The target is a VapC family toxin from a Pseudomonas type II toxin-antitoxin system.

Target sequence: MKYLLDTHLLAWAMIDSPKLSNRARAIIMEPSNTLYFSVVSLWELAIKGRVDQVGISAAELREELLAAGYEELPIIAAHTLGVATLPPIHRDPFDRLLIATAASYMGGMTLLTHDATVAQYASTIVHV

Starting nanobody sequence: EVQLVESGGGLVQAGGSLRLSCVASGITSHVRMFAWYRQPPGNERDWVATILGGSTAYADSVKGRFTVSRDNAKNTLYLQMNSLEPEDTATYYCWDKKDKIWGQGTLVTVSS

Backbone model:
């Protein structure tokens, strides 16, 4: 399966946080799954300085994710234009771009999120 | 050049224990996902265990008997195999998810 992780999950995974749910751990630990991060999450961290109580820099997060075997997704026009079609359920622009990114992937990509509100956008989004 | 080298395989009696090692040269990240697989004679490779950071996961057939660990200072992965059974007979491989690299394997034979 192909999973795009939201920014909180990425940060929690890299520090092995107890906030990472058992369901999220099982998905991350499954060797046949392909795990993705979007540069949107790096941008979010760079702007906000931290995610939850995790004080990892955007550069450090990227280095750790690549070393752990995560695949990097760039932002492209299709992702940004897709945001305009999203209903106003969730207001965070970073999460909205993640939703649109996962939805644009022709081969099927599941957005994995810690946020139940984000999961309301589609049955293919998995709340953990 | 990235390489994985397994060792520690051999012949062991049923109920015995064995520790396999996998030395990962050219790989320096401590957060890298590694897995152990095994290939029984005449069969496909089966997943055994995964380690990522402090987290581990195991196939049902080995839970409670096998333990995966790592020593980051030595870039070495371990598979501690206890209460071995004849069906554990296989060539054991370590695997690096990032570069999708396999080791050469180490043969474990469990006699009854």

All structures and binding effects described here are computed predictions, not laboratory measurements.

## Variant 1

Q: Is Arg32→Asn, in the binder's CDR1 loop, predicted to improve recognition of the target?

A: No, predicted recognition worsens. Arg32 only grazes the target's Ala67 and Ala68, yet with the shorter, neutral asparagine the binder cannot be placed reliably. Such light contacts do not explain the loss.

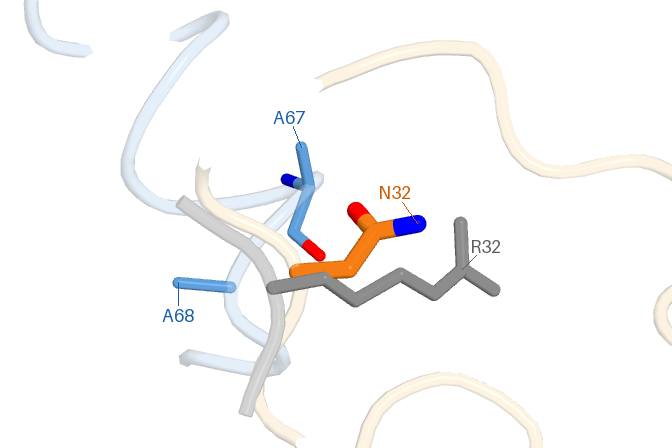
Arg32→Asn, with the old side chain in gray, the new one in orange, and target Ala67 and Ala68 in blue. In every panel, a dashed line is a polar contact in that particular model; the discussion ignores those that don't recur across predictions.

## Variant 2

Q: Does Arg32→Asn/Thr50→Arg bring stronger predicted binding than the starting design?

A: No, modelled binding weakens. Thr50, in CDR2, rests against the target's Met29, and the variant has no dependable binding position. Arginine may suit that nonpolar neighbor poorly, but Arg32→Asn is already unfavorable alone.

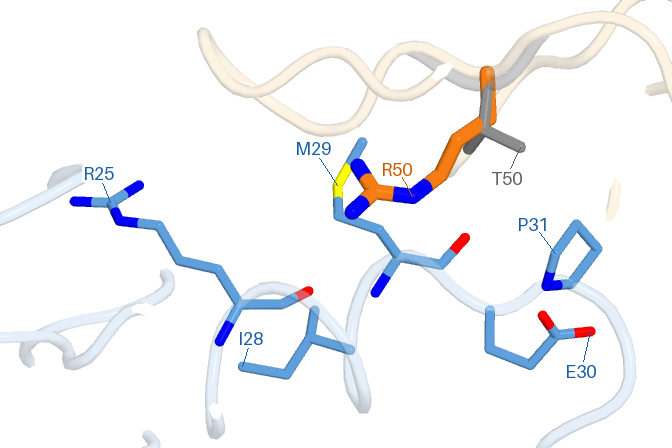
Thr50→Arg, laid onto the earlier design's pose, with target Arg25, Ile28, Met29, Glu30 and Pro31.

## Variant 3

Q: Does Arg32→Leu/Gly54→Leu give a gain in predicted affinity?

A: No, predicted affinity falls. Gly54, in CDR2, brushes the target's Asp16, an unpromising partner for a greasy side chain. The two leucines leave the binder's placement uncertain, and their effects cannot be separated.

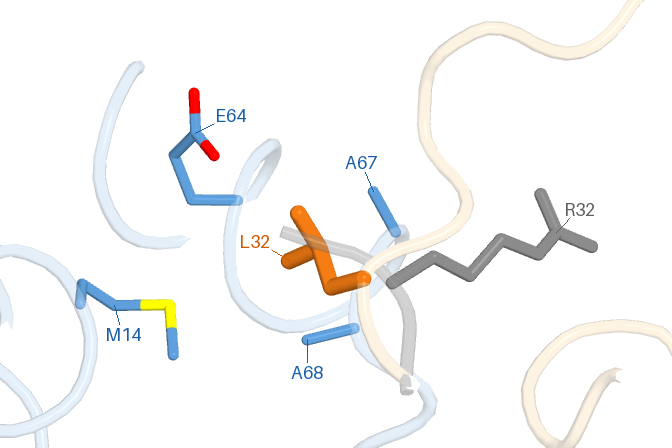
Arg32→Leu, laid onto the earlier design's pose, with target Met14, Glu64, Ala67 and Ala68.

## Variant 4

Q: Is Ser55→Thr, in CDR2, expected to improve recognition?

A: No, computed recognition worsens. Ser55 hydrogen-bonds to the target's Asp16 and Arg25 and lies against its Met29. Threonine keeps a hydroxyl but adds a methyl branch, which might disturb that geometry, though no reliable complex emerges to show it.

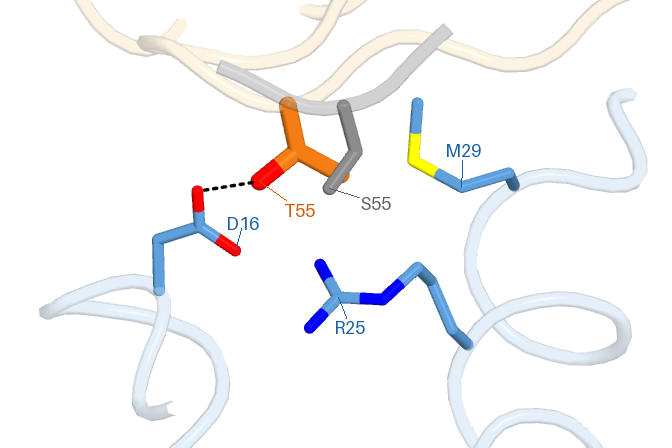
Ser55→Thr beside target Asp16, Arg25 and Met29.

## Variant 5

Q: Does His30→Tyr, in CDR1, strengthen modelled binding?

A: No; predicted binding roughly matches the starting design, which remains the best so far. Neither ring makes lasting contact with the target, which probably explains the indifference.

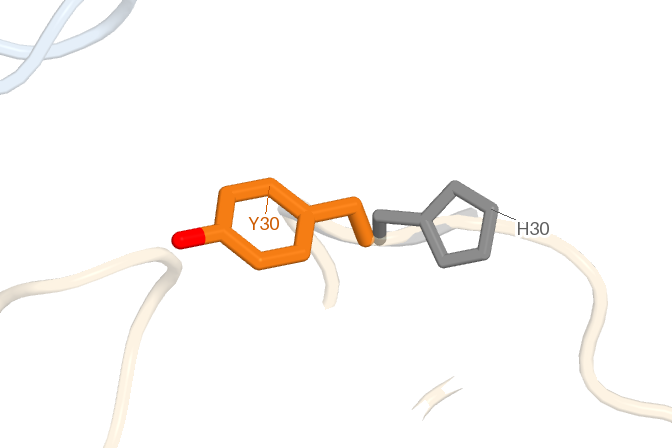
His30→Tyr, with no target residue close enough to be drawn.

## Variant 6

Q: Is Lys97→Gly, in CDR3, a predicted gain-of-affinity mutation?

A: No, it reduces predicted affinity. Lys97 hydrogen-bonds to the backbone of the target's Pro31 and Asn33. Glycine has no side chain to reach that loop, and the binder no longer finds a convincing position, suggesting that the lysine is an anchor.

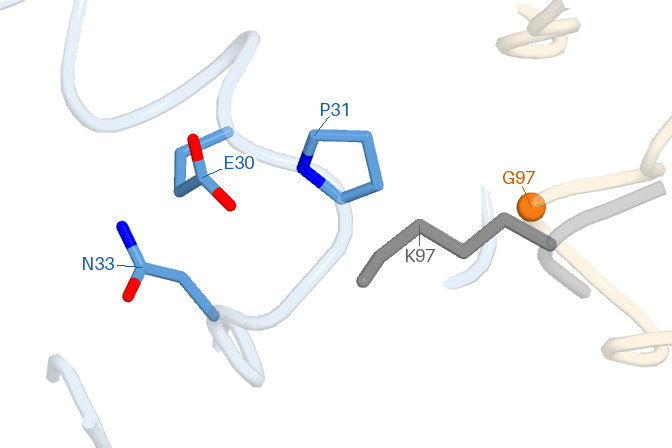
Lys97→Gly beside target Glu30, Pro31 and Asn33.

## Variant 7

Q: Does Arg32→Trp confer better predicted recognition?

A: No, recognition is predicted to worsen. A large aromatic ring replaces the arginine that skims the target's Ala67 and Ala68, and the complex becomes uncertain. With both a smaller and a bulkier residue losing, size alone seems not to be the issue.

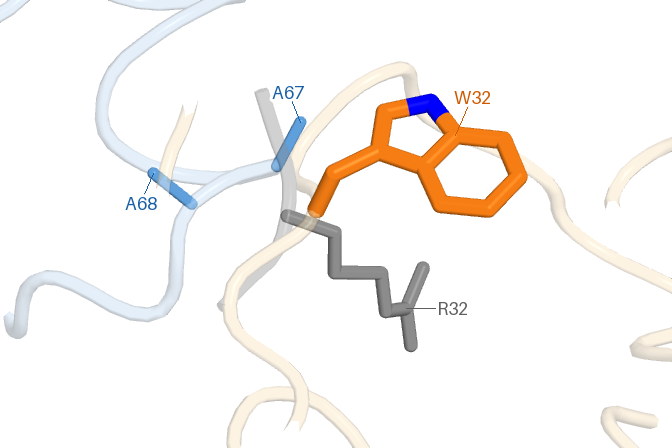
Arg32→Trp, laid onto the earlier design's pose, with target Ala67 and Ala68.

## Variant 8

Q: Does Gly53→Lys, in CDR2, bring stronger computed binding?

A: Yes, stronger binding is predicted, and the mutation is carried forward. Gly53 has no consistent partner. Lysine lies along the target's Met14, hydrogen-bonds to its backbone and forms a salt bridge with target Glu64, using both its hydrocarbon stem and its charged tip. These gains apparently outweigh the lost contact between binder Lys98 and target Gly69.

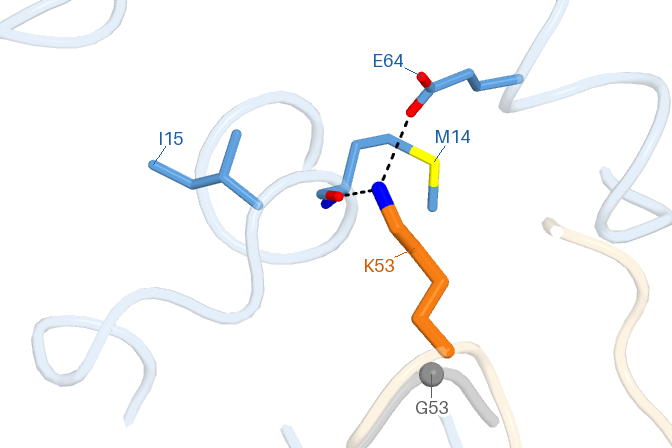
Gly53→Lys beside target Met14, Ile15 and Glu64.

## Variant 9

Q: Does Ser29→Arg, in CDR1, raise predicted affinity?

A: Yes, computed affinity improves, and this becomes the best design so far. Ser29 grazes the target's Ala67, while the arginine holds no stable contact. However, binder His30 now settles against target Glu63, Glu64 and Ala67, as binder Val31 leaves the latter two. The benefit may come from this rearrangement, or from positive charge near an acidic helix.

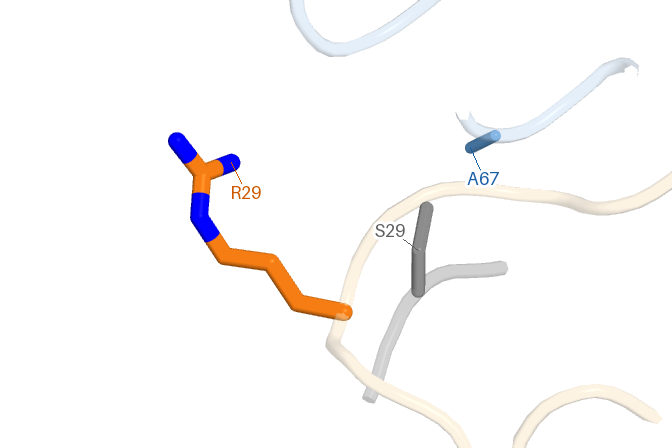
Ser29→Arg near target Ala67.

## Variant 10

Q: Is Arg32→Glu predicted to improve recognition?

A: No, predicted recognition is far worse. Like arginine, glutamate only skims the target. Binder His30 loses target Glu64 and Ala67, and binder Leu52 loses target Ala68, although framework Tyr37 gains target Pro31. Repulsion between the new negative charge and the acidic helix could contribute.

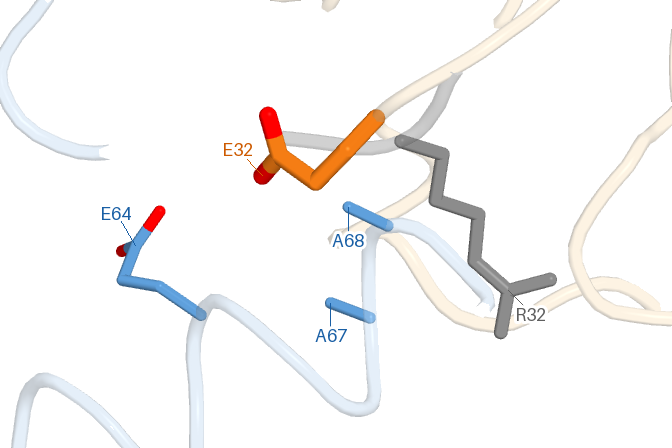
Arg32→Glu beside target Glu64, Ala67 and Ala68.

## Variant 11

Q: Does Arg32→Lys/Thr50→Asn bring stronger predicted binding than the best design so far?

A: No, modelled binding weakens greatly. Lys32 gains a salt bridge with target Glu64. Asn50 still touches target Met29 but trades threonine's hydrogen bond to that backbone for one to target Arg25. The binder shifts, making some new contacts while its His30 leaves target Glu63 and Glu64 and its Trp47 leaves target Pro31. The new bonds seem not to repay the displacement.

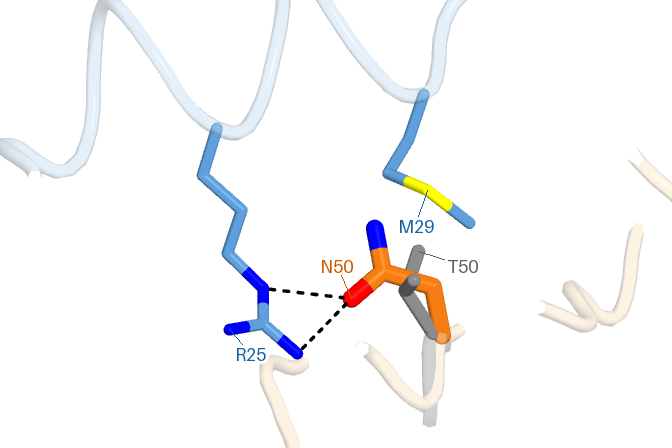
Thr50→Asn, with the old binder laid onto the new pose, beside target Arg25 and Met29.

## Variant 12

Q: Does Thr50→Pro/Ser55→Met give a gain in computed affinity?

A: Yes, predicted affinity improves, and both mutations are kept. The old residues' hydrogen bonds to target Met29, Asp16 and Arg25 disappear. Instead, Pro50 fits against target Met29 and Pro31, and Met55 also covers Met29. Framework Trp47 gains a hydrogen bond to target Glu30, while binder Lys97 loses one to Pro31. This patch appears to favor nonpolar cover, though neither mutation can be credited alone.

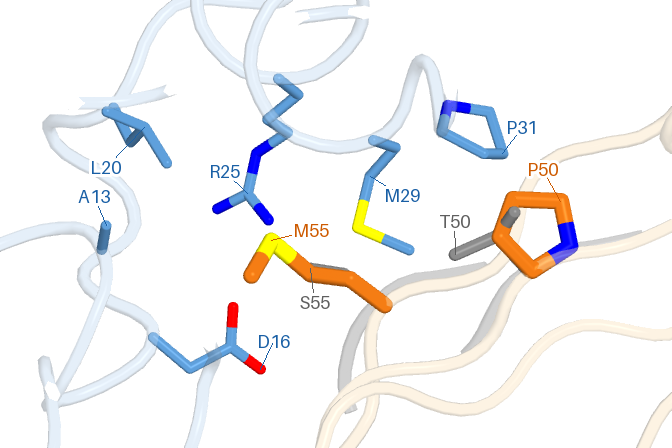
Thr50→Pro/Ser55→Met among target Asp16, Leu20, Arg25, Met29 and Pro31.

## Variant 13

Q: Is Arg32→Leu/Pro50→Ile expected to improve recognition?

A: No, computed recognition worsens sharply. Ile50 keeps proline's partners, and Leu32 presses on target Glu64, Ala67 and Ala68, where arginine hardly touches. But binder His30 loses its hold on that helix. Leucine may displace it, although the isoleucine could share the blame.

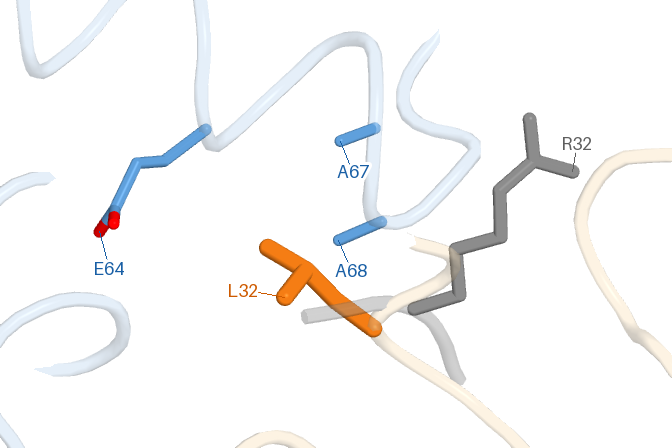
Arg32→Leu beside target Glu64, Ala67 and Ala68.

## Variant 14

Q: Does Arg29→Asn/His30→Arg strengthen predicted binding?

A: No, binding is predicted to weaken. His30 touches target Glu63 and Ala67 and hydrogen-bonds to Glu64, whereas Arg30 finds no lasting partner. Binder Asn29 and Val31 both gain contact with Ala67, apparently too little compensation for replacing the two CDR1 residues.

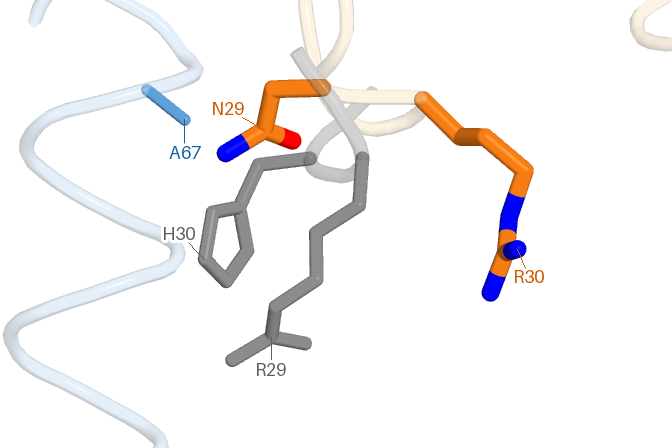
Arg29→Asn/His30→Arg, with the old binder laid onto the new pose, near target Ala67.

## Variant 15

Q: Does Ala57→Lys/Lys98→His increase modelled affinity?

A: No, predicted affinity drops steeply. Ala57, in CDR2, grazes target Met29, while Lys98, in CDR3, hydrogen-bonds to the backbone of target Leu66 and leans on Ala67. The variant cannot be positioned with confidence. A long charged residue may crowd Met29, or histidine may lack lysine's reach.

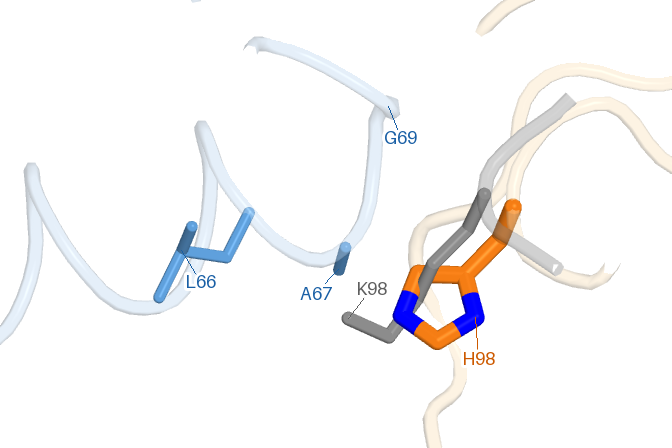
Lys98→His beside target Leu66, Ala67 and Gly69.

## Variant 16

Q: Does Ile51→Phe, in CDR2, confer better computed recognition?

A: No, predicted recognition is much worse. Isoleucine just reaches target Met29, and phenylalanine makes no persistent contact. Hydrogen bonds from binder His30 to target Glu64 and from binder Lys98 to target Leu66 vanish, suggesting that the larger ring disturbs the binder's own packing.

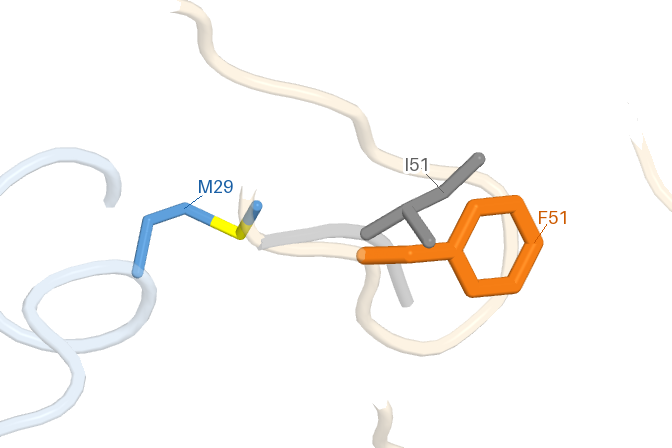
Ile51→Phe near target Met29.

## Variant 17

Q: Does His30→Gly/Leu52→Phe bring stronger predicted binding?

A: Yes, modelled binding strengthens, and both mutations are kept. In CDR2, Phe52 retains leucine's contacts with target Met29 and Ala68 and adds Met14; aromatic rings generally pair well with methionine. Gly30 gives up histidine's hold on the helix, but binder Arg29 now reaches target Glu63, Met55 meets target Arg25, and Lys97 regains its bond to target Pro31. Glycine may let CDR1 resettle, though the two mutations' shares are unknown.

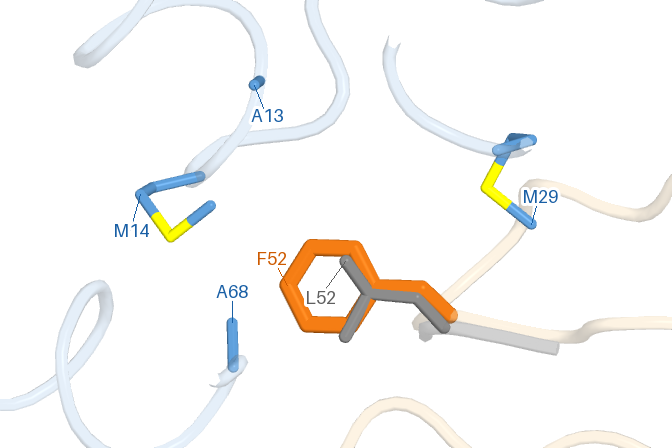
Leu52→Phe among target Ala13, Met14, Met29 and Ala68.

## The final design

The best design overall carries Ser29→Arg/His30→Gly/Thr50→Pro/Leu52→Phe/Gly53→Lys/Ser55→Met. It is predicted to bind far better than the start, with a confidently modelled interface.

Final sequence: EVQLVESGGGLVQAGGSLRLSCVASGITRGVRMFAWYRQPPGNERDWVAPIFKGMTAYADSVKGRFTVSRDNAKNTLYLQMNSLEPEDTATYYCWDKKDKIWGQGTLVTVSS

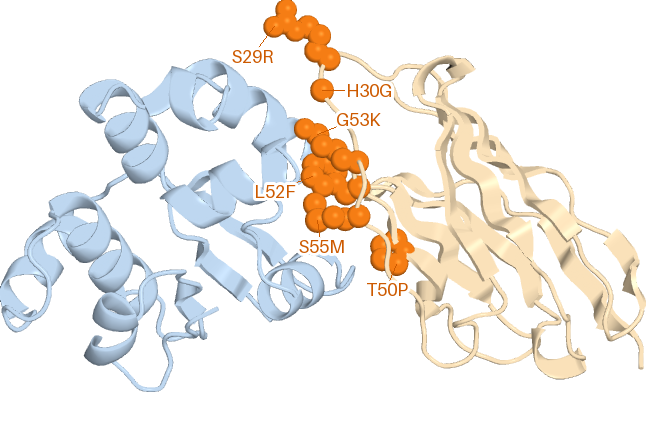
The final complex, with the target in pale blue, the binder in pale orange and the side chains that differ from the start as orange spheres.

## What this target wants

The predictions favor a nonpolar center over the target's Met29 and Pro31. Binder Met33, Pro50, Phe52 and Met55 surround Met29, with the aromatic ring also spanning target Met14 and Ala68. Pro50 and framework Tyr37 and Trp47 cover Pro31.

Around that center they favor long, positively charged side chains. Binder Arg29, Lys53 and Lys100 pair with target Glu63, Glu64 and Glu71, respectively. Binder Lys97 bonds to the target's backbone at Pro31 and Asn33, and Lys98 does so at Leu66.

They argue against removing the binder's Lys97, enlarging Ile51 to phenylalanine, or combining Ala57→Lys with Lys98→His. Binder Arg32 is best left alone, and especially not made acidic: despite its faint contact, every variant that replaces it is predicted to bind worse, even when the replacement touches more of the target.